# An antibody Fv against transcription-repair coupling factor

A glycine in a loop lay at the heart of this site, its bare backbone approached by both antibody chains. It belonged to a segment of the gammaproteobacterial transcription-repair coupling factor.

Target sequence: MDNTYLTTSELSKRIKYDERVIREQLKDSVLFEGVHYIRPFGGRKILFIWERVEEEMLSGVSMQSLITGL

Starting design: VH: QVQLVQSGAEVKKPGASVKVSCKASGYTFTKYAIHWVRQAPGQGLEWIGYIRPDNGDTYYNQKFKNRVTMTRDTSTSTAYMELSRLRSEDTAVYYCARWEFRYDRGVAVLAIWGQGTTLTVSS VL: DIQMTQSPSSLSASVGDRVTITCKASQSLLFNGNNFLNWYQQKPGKAPKLLIYAASSLQSGVPSRFSGSGSGTDFTLTISPVQAEDFATYYCQQTVSRQQTFGAGTKLELK

The two are predicted to dock like this:
């Protein structure tokens, strides 16, 4: 099964979370390196793994609740 | 056709337990969380909790956390909710519902519901 | 817990009327431009049916006479014009927190 890799901008358009929210609030609080995103060649570029992000969206809670503790 | 079909009505005495089933069809069962919601006669909807069918993780409304257990059987695409130490106040219709994401607005909903299972708890 | 207060608890209307149902949350349901507020319709003996998500978006197959508005803590469901099949109970639901909650419901009855 091939994964779908998305830039932050592409993910933002798919899930309707602003890019700033994704980078500053979801990344490393809900979406983790090696699980939901990768850094190709160890560089600064981040690619999200769509299938892993979608699993969190369908997990039973809204993702923002996990960062706010609500 | 996506469908959630629940087990039949139950009559129990106080102190007993009940286990309600919710069989999914028409989709990949492990992909979507299943929520449970109840409704006492003449009353509103009360959220009980959810189960994530891929790994079995659960989260319960604090009101029920010591009396409710949610499980699933991925081989039969069936979610279960068990409520123990029943009281007359547990008399209600119990629904399962599938958690879905609305990509156009970035929010989640309960769009697919089972038909409900009536539980009567009486002496 | 986020408390959801609906008003009125019941109302009577005739076919053709405009009706408004309100839902107030004890905390904001807005996160970064998204309102985590849904509306459901329920008829006796039936499971709830999703009508509106994100405060204002119509679920597929729902007639345009249903509309939702509001943001933050104050939300409104409007039915205009009311049809015979709209006599039912309406519930708001918040999904902004892990502990989800519904309003107590508003029953719309035929006058």
């Amino acid at each position: 099964m091939d994964n779908t890799y998305l830039t932050t901008s592409e993910l933002s358009k798919r899930i309707k979370y602003d890019e700033r929210v994704i980078r500053e609030q979801l990344k490393d609080s809900v979406l983790f390196e090696g699980v939901h995103y990768i850094r190709p060649f160890g560089g600064r570029k981040i690619l999200f793994i769509w299938e892993r992000v979608e699993e969190e969206m369908l997990s039973g809670v809204s993702m923002q609740s996990l960062i706010t503790g609500l | 056709q996506v469908q959630l079909v629940q087990s039949g009505a139950e009559v129990k005495k106080p102190g007993a337990s009940v286990k309600v089933s919710c069989k999914a069809s028409g989709y990949t069962f492990t992909k979507y969380a299943i929520h449970w919601v109840r409704q006492a006669p003449g009353q509103g909807l009360e959220w009980i909790g959810y189960i994530r069918p891929d790994n079995g993780d659960t989260y319960y409304n604090q009101k029920f956390k010591n009396r409710v257990t949610m499980t699933r059987d991925t081989s039969t695409s069936t979610a279960y909710m068990e409520l123990s130490r029943l009281r007359s106040e547990d008399t209600a219709v119990y629904y399962c519902a599938r958690w879905e994401f609305r990509y156009d607005r970035g929010v989640a909903v309960l769009a697919i519901w089972g038909q409900g299972t009536t539980l009567t708890v009486s002496s | 817990d986020i408390q959801m207060t609906q008003s009125p608890s019941s109302l009577s209307a005739s076919v053709g009327d405009r009706v408004t149902i309100t839902c107030k949350a004890s905390q904001s349901l807005l996160f970064n431009g998204n309102n985590f507020l849904n509306w459901y319709q329920q008829k006796p003996g039936k499971a709830p049916k999703l009508l509106i998500y994100a405060a204002s978006s119509l679920q597929s197959g729902v007639p345009s006479r249903f509309s939702g508005s509001g943001s933050g803590t104050d939300f409104t469901l409007t039915i205009s014009p009311v049809q015979a099949e709209d006599f039912a109970t309406y519930y708001c639901q918040q999904t902004v927190s892990r502990q989800q909650t519904f309003g107590a419901g508003t029953k719309l009855e035929l006058k």

All structures and every shift in binding described here came from computation, and none was checked by experiment. Each candidate was built on the best design so far, called the template, and compared with it. Antibody residues are marked VH or VL and numbered sequentially along each chain; unmarked residues belong to the target.

## The loop from Gly60 to Ser62

The first candidate carried VL Phe36Trp, enlarging a CDR-L1 ring that rested against the target's Ser62 and Gln64. Computed binding held about level, and the change was not kept. The tryptophan touched Ser62 but not Gln64, VL Phe31 left Val21, and the backbone hydrogen bonds of CDR-L3 were rearranged. The extra bulk seemed to shuffle contacts without adding anything useful.

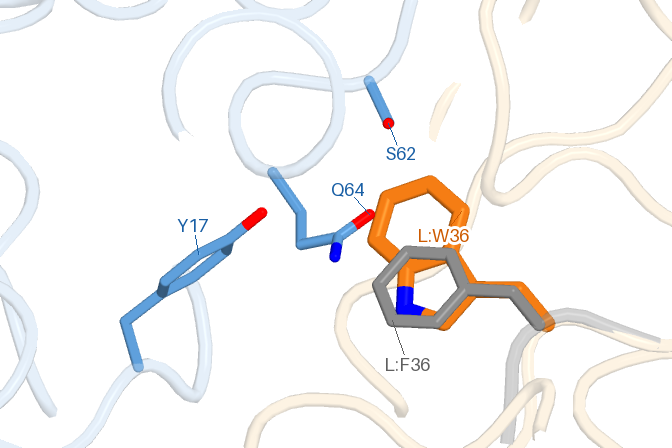
VL Phe36Trp beside Tyr17, Ser62 and Gln64, with the old side chain gray, the new one orange and target residues blue. Here and below, any dashes link polar atoms that lie close in one sampled model; the description keeps to bonds found in a majority of the models.

VH His35Tyr and VH Tyr50Phe came together. The CDR-H1 histidine had hydrogen-bonded to the backbone of Gly60, while the CDR-H2 tyrosine lay against Gly60 and Val61. The pair left computed binding essentially unchanged, and the template stood. Both new rings reproduced the old contacts, with some gains and losses elsewhere, suggesting that similar aromatics could do the same work.

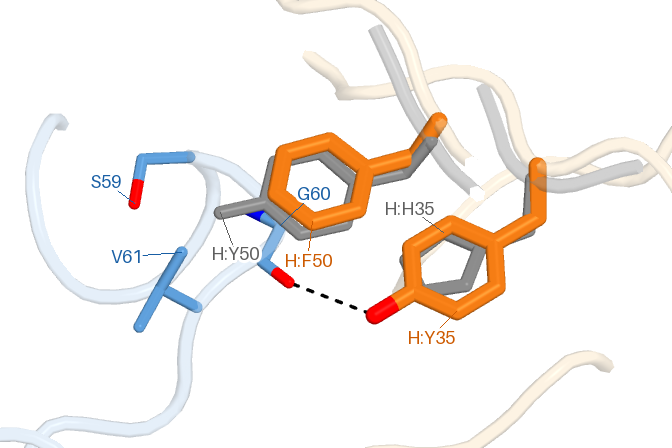
VH His35Tyr and VH Tyr50Phe with target Ser59, Gly60 and Val61.

## The Glu54 helix and the adjoining loop

Another pairing joined VH Asp54Ser, at a CDR-H2 position with no lasting target contact, to VH Tyr103Glu in CDR-H3. The tyrosine had leaned on Trp50 and Met57 and hydrogen-bonded to Glu54. Computed binding went up, and both changes entered the template.

The glutamate stayed against Trp50 and formed a salt bridge with Arg14, although it sat near the negative Glu54. VH Arg52 gained a hydrogen bond to the Glu55 backbone, and VL Phe31 reached Thr68. The salt bridge may have helped, as may removing an aspartate from a loop facing an acidic helix, but neither change was tested alone.

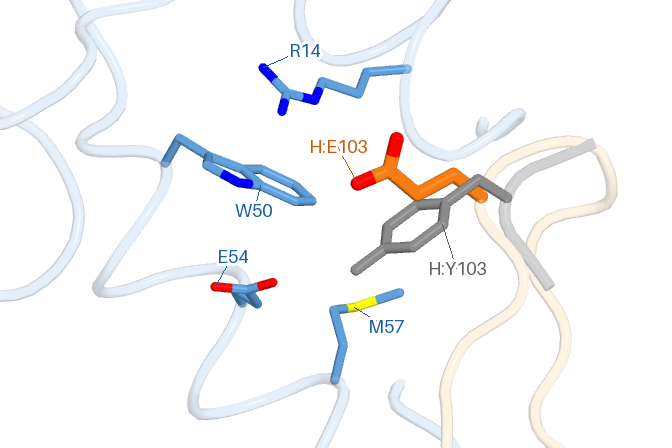
VH Tyr103Glu among target Arg14, Trp50, Glu54 and Met57.

VL Phe36Trp was then tried on this template, where the phenylalanine still met Ser62 and Gln64. Computed binding went down sharply, and the candidate was dropped. No reliable bound arrangement emerged, so contacts could not explain why a previously tolerated change now cost so much.

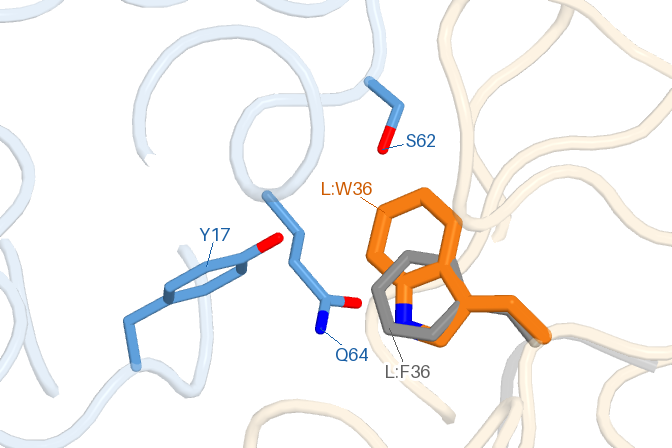
VL Phe36Trp near target Tyr17, Ser62 and Gln64.

In CDR-H1, VH Lys31Arg replaced a lysine that formed a salt bridge with Glu54 and lay along Leu58. Computed binding went down, so the lysine stayed. Arginine preserved the salt bridge but lost Leu58, while VL Arg98 picked up Leu66. Lysine's flexible hydrocarbon stem may have fitted the leucine better than a side chain ending in a broad guanidinium group.

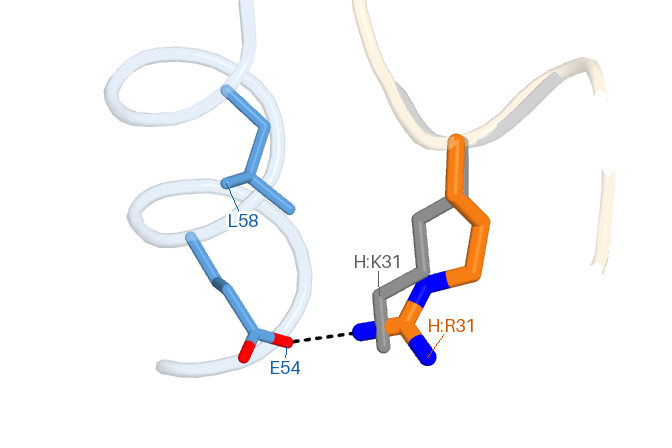
VH Lys31Arg beside target Glu54 and Leu58.

VH Tyr50Trp put a double ring where tyrosine had covered Gly60 and Val61. The result was a large fall in computed binding, and tyrosine was retained. The complex could not be modelled with confidence. Since phenylalanine had been tolerated in a paired change, excess bulk was a likelier cause than loss of the hydroxyl.

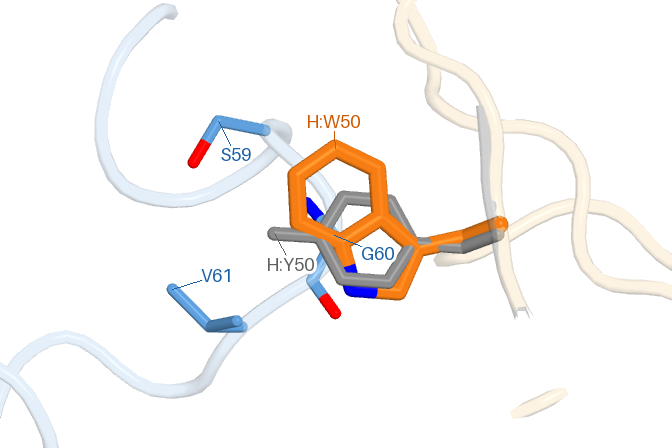
VH Tyr50Trp with target Ser59, Gly60 and Val61.

## CDR-H3 between Ile15 and Met57

One candidate combined VH Phe101Leu with VH Arg105Lys. The phenylalanine had sat against Ile15 and Met57, whereas the arginine only grazed Lys16. Together they sent computed binding down, and neither was kept.

Leucine touched Trp50 and Met57 but gave up Ile15, and lysine merely brushed Ile15 and Lys16. New hydrogen bonds linked VH Gly106 to the Ile15 backbone and VL Asn32 to the Asp18 backbone, but VH Arg52 lost a salt bridge with Glu56. The smaller leucine may have covered this hydrophobic patch less well, though the effects of the two changes could not be separated.

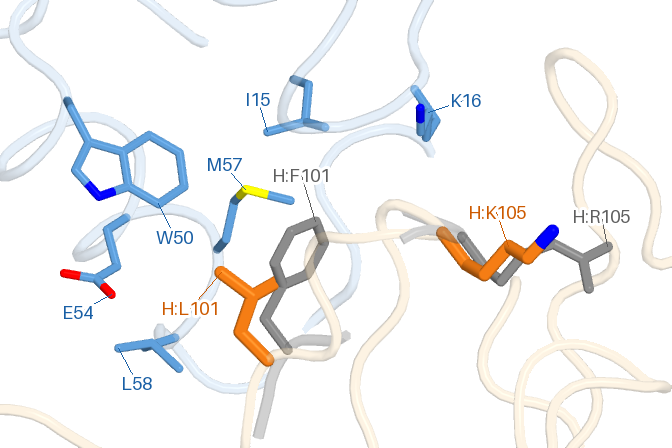
VH Phe101Leu and VH Arg105Lys among target Ile15, Lys16, Trp50 and Met57.

VH Trp99Asn exchanged an indole for a small amide. The tryptophan had hydrogen-bonded to the Met57 backbone while spanning Leu58, Gly60 and Val61. Computed binding dropped steeply, and the template was left alone. No dependable structure resulted; asparagine could in principle donate a hydrogen bond, but presumably lacked the reach and surface of the ring.

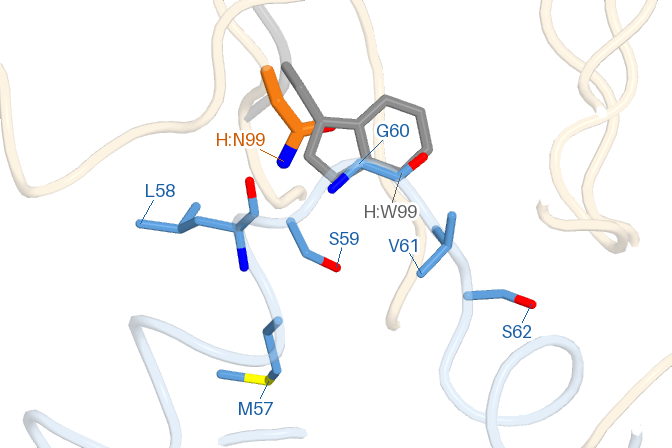
VH Trp99Asn along the target stretch from Met57 to Ser62.

VH Trp99Thr offered a short, branched side chain in place of the same contacts with Met57, Leu58, Gly60 and Val61. Here too computed binding went far down, and the change was discarded. The antibody's placement was uncertain, but threonine probably left much of the indole's space empty.

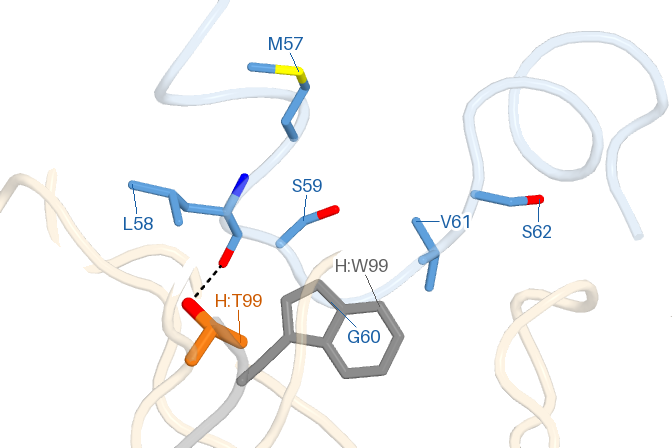
VH Trp99Thr beside target Met57, Leu58, Gly60 and Val61.

Farther along CDR-H3, VH Gly106Arg added a long, charged side chain where glycine had skimmed Ile15, Lys16 and Tyr17. Computed binding fell heavily, so glycine remained. With no trustworthy model of the complex, the cause stayed open: crowding, repulsion from Lys16 and loss of a backbone shape suited to glycine were all plausible.

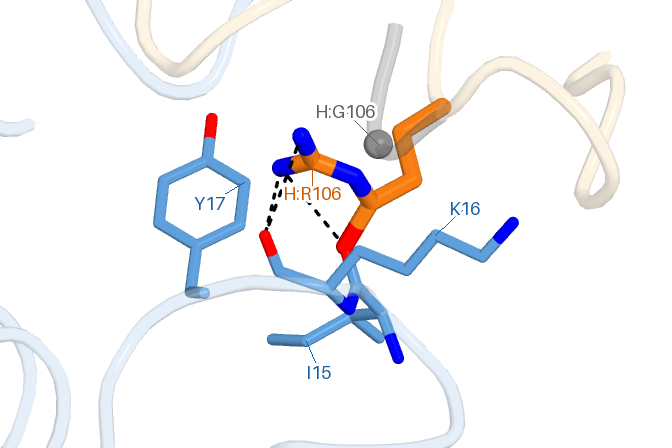
VH Gly106Arg near target Ile15, Lys16 and Tyr17.

## The surface from Arg14 to Val21

VL Asn32Asp introduced a charge into CDR-L1 with little change of shape. In the template, the asparagine hydrogen-bonded to the Lys16 backbone and touched Tyr17 and Asp18. Computed binding rose, making this candidate the template. Aspartate kept Tyr17 and Asp18, added Val21 and hydrogen-bonded to the Asp18 backbone instead. A carboxylate is a good acceptor for a backbone NH, which may have outweighed repulsion from the Asp18 side chain.

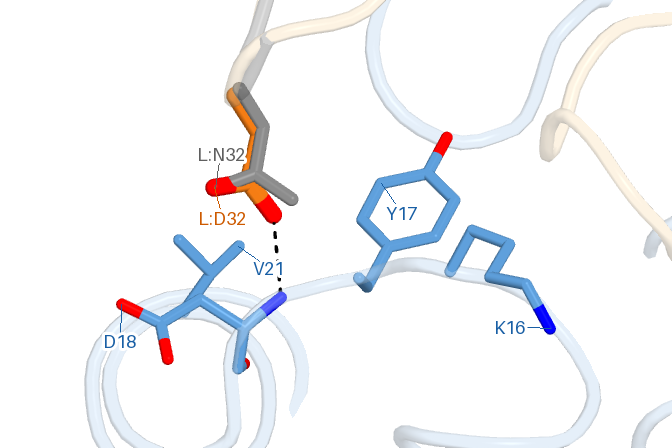
VL Asn32Asp with target Lys16, Tyr17, Asp18 and Val21.

VH Phe101Trp enlarged the CDR-H3 ring lying on Ile15 and Met57. This took computed binding up, and the change was carried forward. The indole held both contacts and extended to Arg14 and Trp50. Meanwhile, VH Glu103 left Trp50 and the like-charged Glu54, and its backbone hydrogen-bonded to Lys16. Fuller coverage of the patch was a likely reason, consistent with the earlier leucine candidate, and reduced repulsion may have contributed.

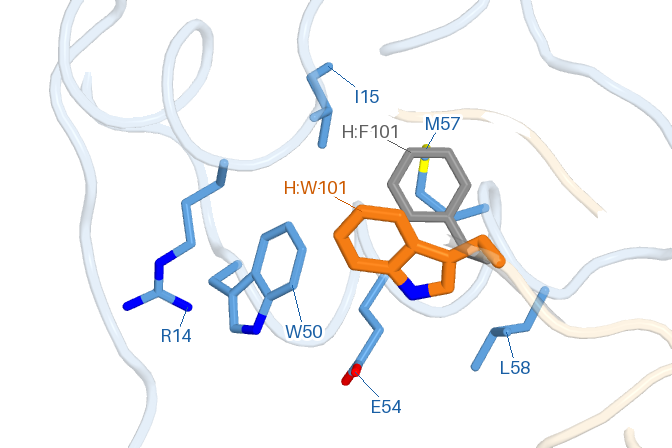
VH Phe101Trp among target Arg14, Ile15, Trp50 and Met57.

VL Asp32Glu lengthened the acid that touched Tyr17, Asp18 and Val21 and bonded to the Asp18 backbone. Computed binding went down by a wide margin, and aspartate stayed. Glutamate retained only the Val21 contact. Because the charge was the same, the extra methylene had probably carried the carboxylate out of hydrogen-bonding position.

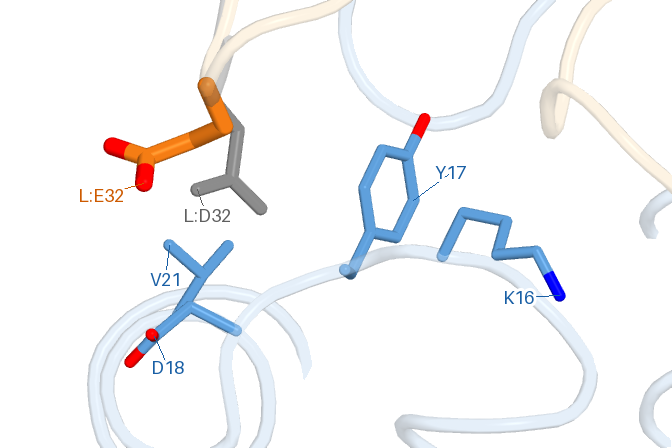
VL Asp32Glu beside target Lys16, Tyr17, Asp18 and Val21.

## The backbone around Met57 and Lys16

VH Trp99Met placed a flexible, hydrophobic side chain where the indole had bonded to the Met57 backbone and covered Leu58, Gly60 and Val61. A steep decline in computed binding followed, and tryptophan was kept. As with asparagine and threonine, no convincing complex was obtained. Hydrophobicity alone appeared insufficient, pointing to a need for the flat ring, its NH donor or both.

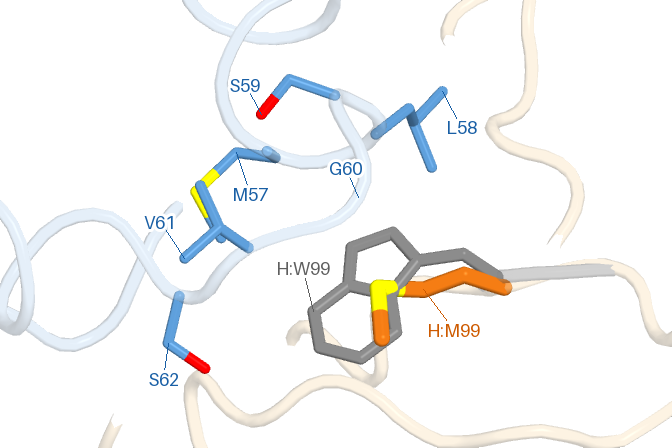
VH Trp99Met laid onto the template's pose, with target Met57 through Ser62.

VH Glu103Asp shortened a residue whose only steady contact by then ran from its own backbone to Lys16. Computed binding moved down, leaving glutamate in place. Aspartate made the same hydrogen bond, so the contacts did not account for the difference.

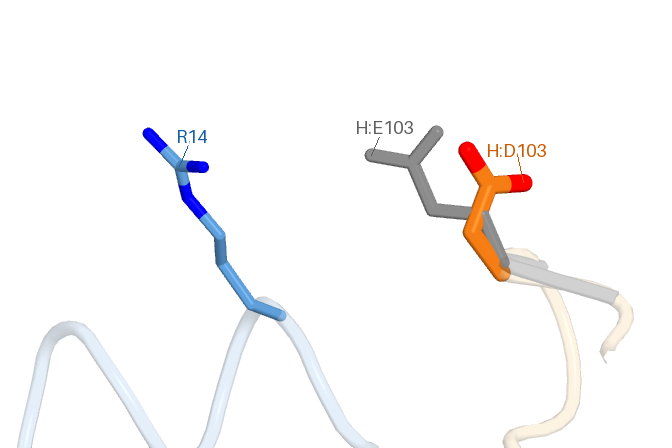
VH Glu103Asp with target Arg14.

## The acidic residues Asp18 and Glu54 to Glu56

With VL Asp32His, an imidazole replaced the carboxylate that bonded to the Asp18 backbone beside Tyr17 and Val21. Computed binding went down markedly, and the candidate was set aside. Histidine kept Val21 but abandoned Tyr17 and Asp18 for a hydrogen bond with Gln25. VH Trp101 also lost Arg14 and Trp50, and VH Glu103 lost its bond to Lys16. Like glutamate, histidine seemed too large for the niche that aspartate and asparagine had occupied.

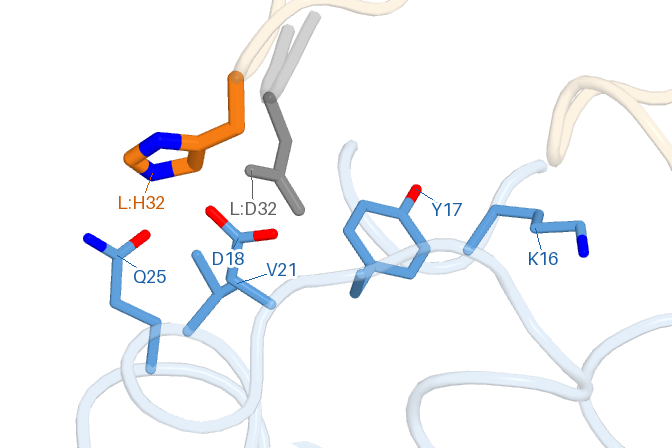
VL Asp32His among target Tyr17, Asp18, Val21 and Gln25.

VH Lys31His and VH Arg52Gln together replaced two positive side chains facing the acidic helix. The lysine had paired with Glu54 and touched Leu58; the arginine had paired with Glu56, bonded to the Glu55 backbone and rested on Ser59. Computed binding fell a long way, and neither change was adopted. The new contacts could not be established. Loss of the salt bridges was a reasonable explanation, though each change's share was unknown.

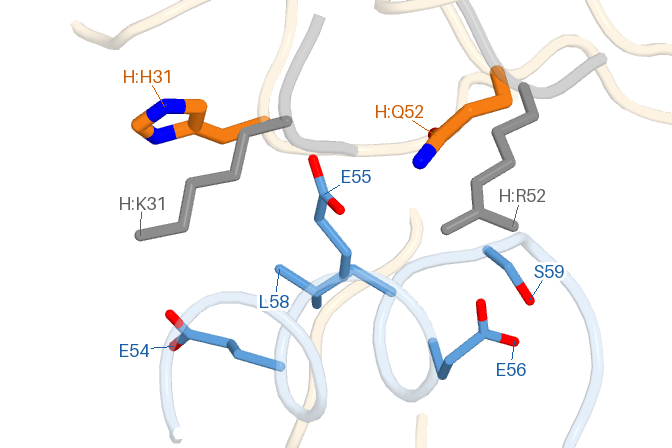
VH Lys31His and VH Arg52Gln with target Glu54, Glu55, Glu56, Leu58 and Ser59.

## The whole interface

The best design carried VH Asp54Ser, VH Phe101Trp, VH Tyr103Glu and VL Asn32Asp. Its computed binding was far above that of the starting design, and its interface was predicted with confidence.

Final design: VH: QVQLVQSGAEVKKPGASVKVSCKASGYTFTKYAIHWVRQAPGQGLEWIGYIRPSNGDTYYNQKFKNRVTMTRDTSTSTAYMELSRLRSEDTAVYYCARWEWREDRGVAVLAIWGQGTTLTVSS VL: DIQMTQSPSSLSASVGDRVTITCKASQSLLFDGNNFLNWYQQKPGKAPKLLIYAASSLQSGVPSRFSGSGSGTDFTLTISPVQAEDFATYYCQQTVSRQQTFGAGTKLELK

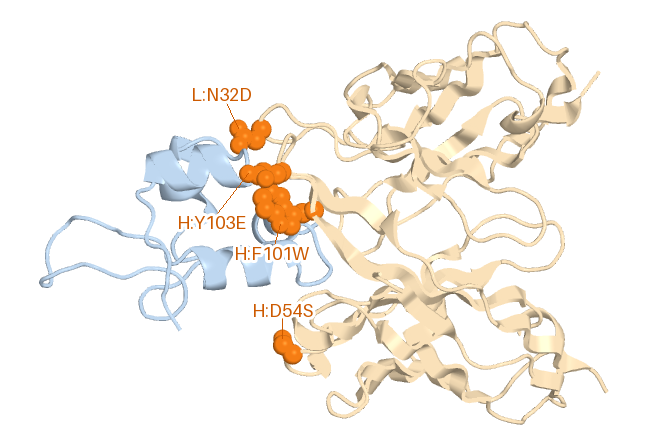
The final complex, with the target pale blue, the antibody pale orange and side chains that differ from the start as orange spheres.

The predictions favored an aromatic core around Met57: tryptophan at VH 99 against the Gly60 loop, and tryptophan at VH 101 across Ile15 and Trp50. Single rings suited VH 35 and VH 50, with the former hydrogen-bonding to Gly60. Backbone hydrogen bonds from VH Ala33 to Leu58, and from CDR-L3 to Ser62, Gln64 and Leu70, were present in both the starting and final designs, although those antibody residues were never varied.

Around this core, the models preferred lysine at VH 31 and arginine at VH 52 opposite the acidic helix, and a short aspartate at VL 32 for the Asp18 backbone. Glutamate was favored over aspartate at VH 103, while the value of serine at VH 54 was never isolated. The predictions argued against smaller side chains at VH 99, larger ones at VL 32, arginine at VH 106, tryptophan at VH 50 or VL 36, and removing the positive charges at VH 31 and VH 52 together.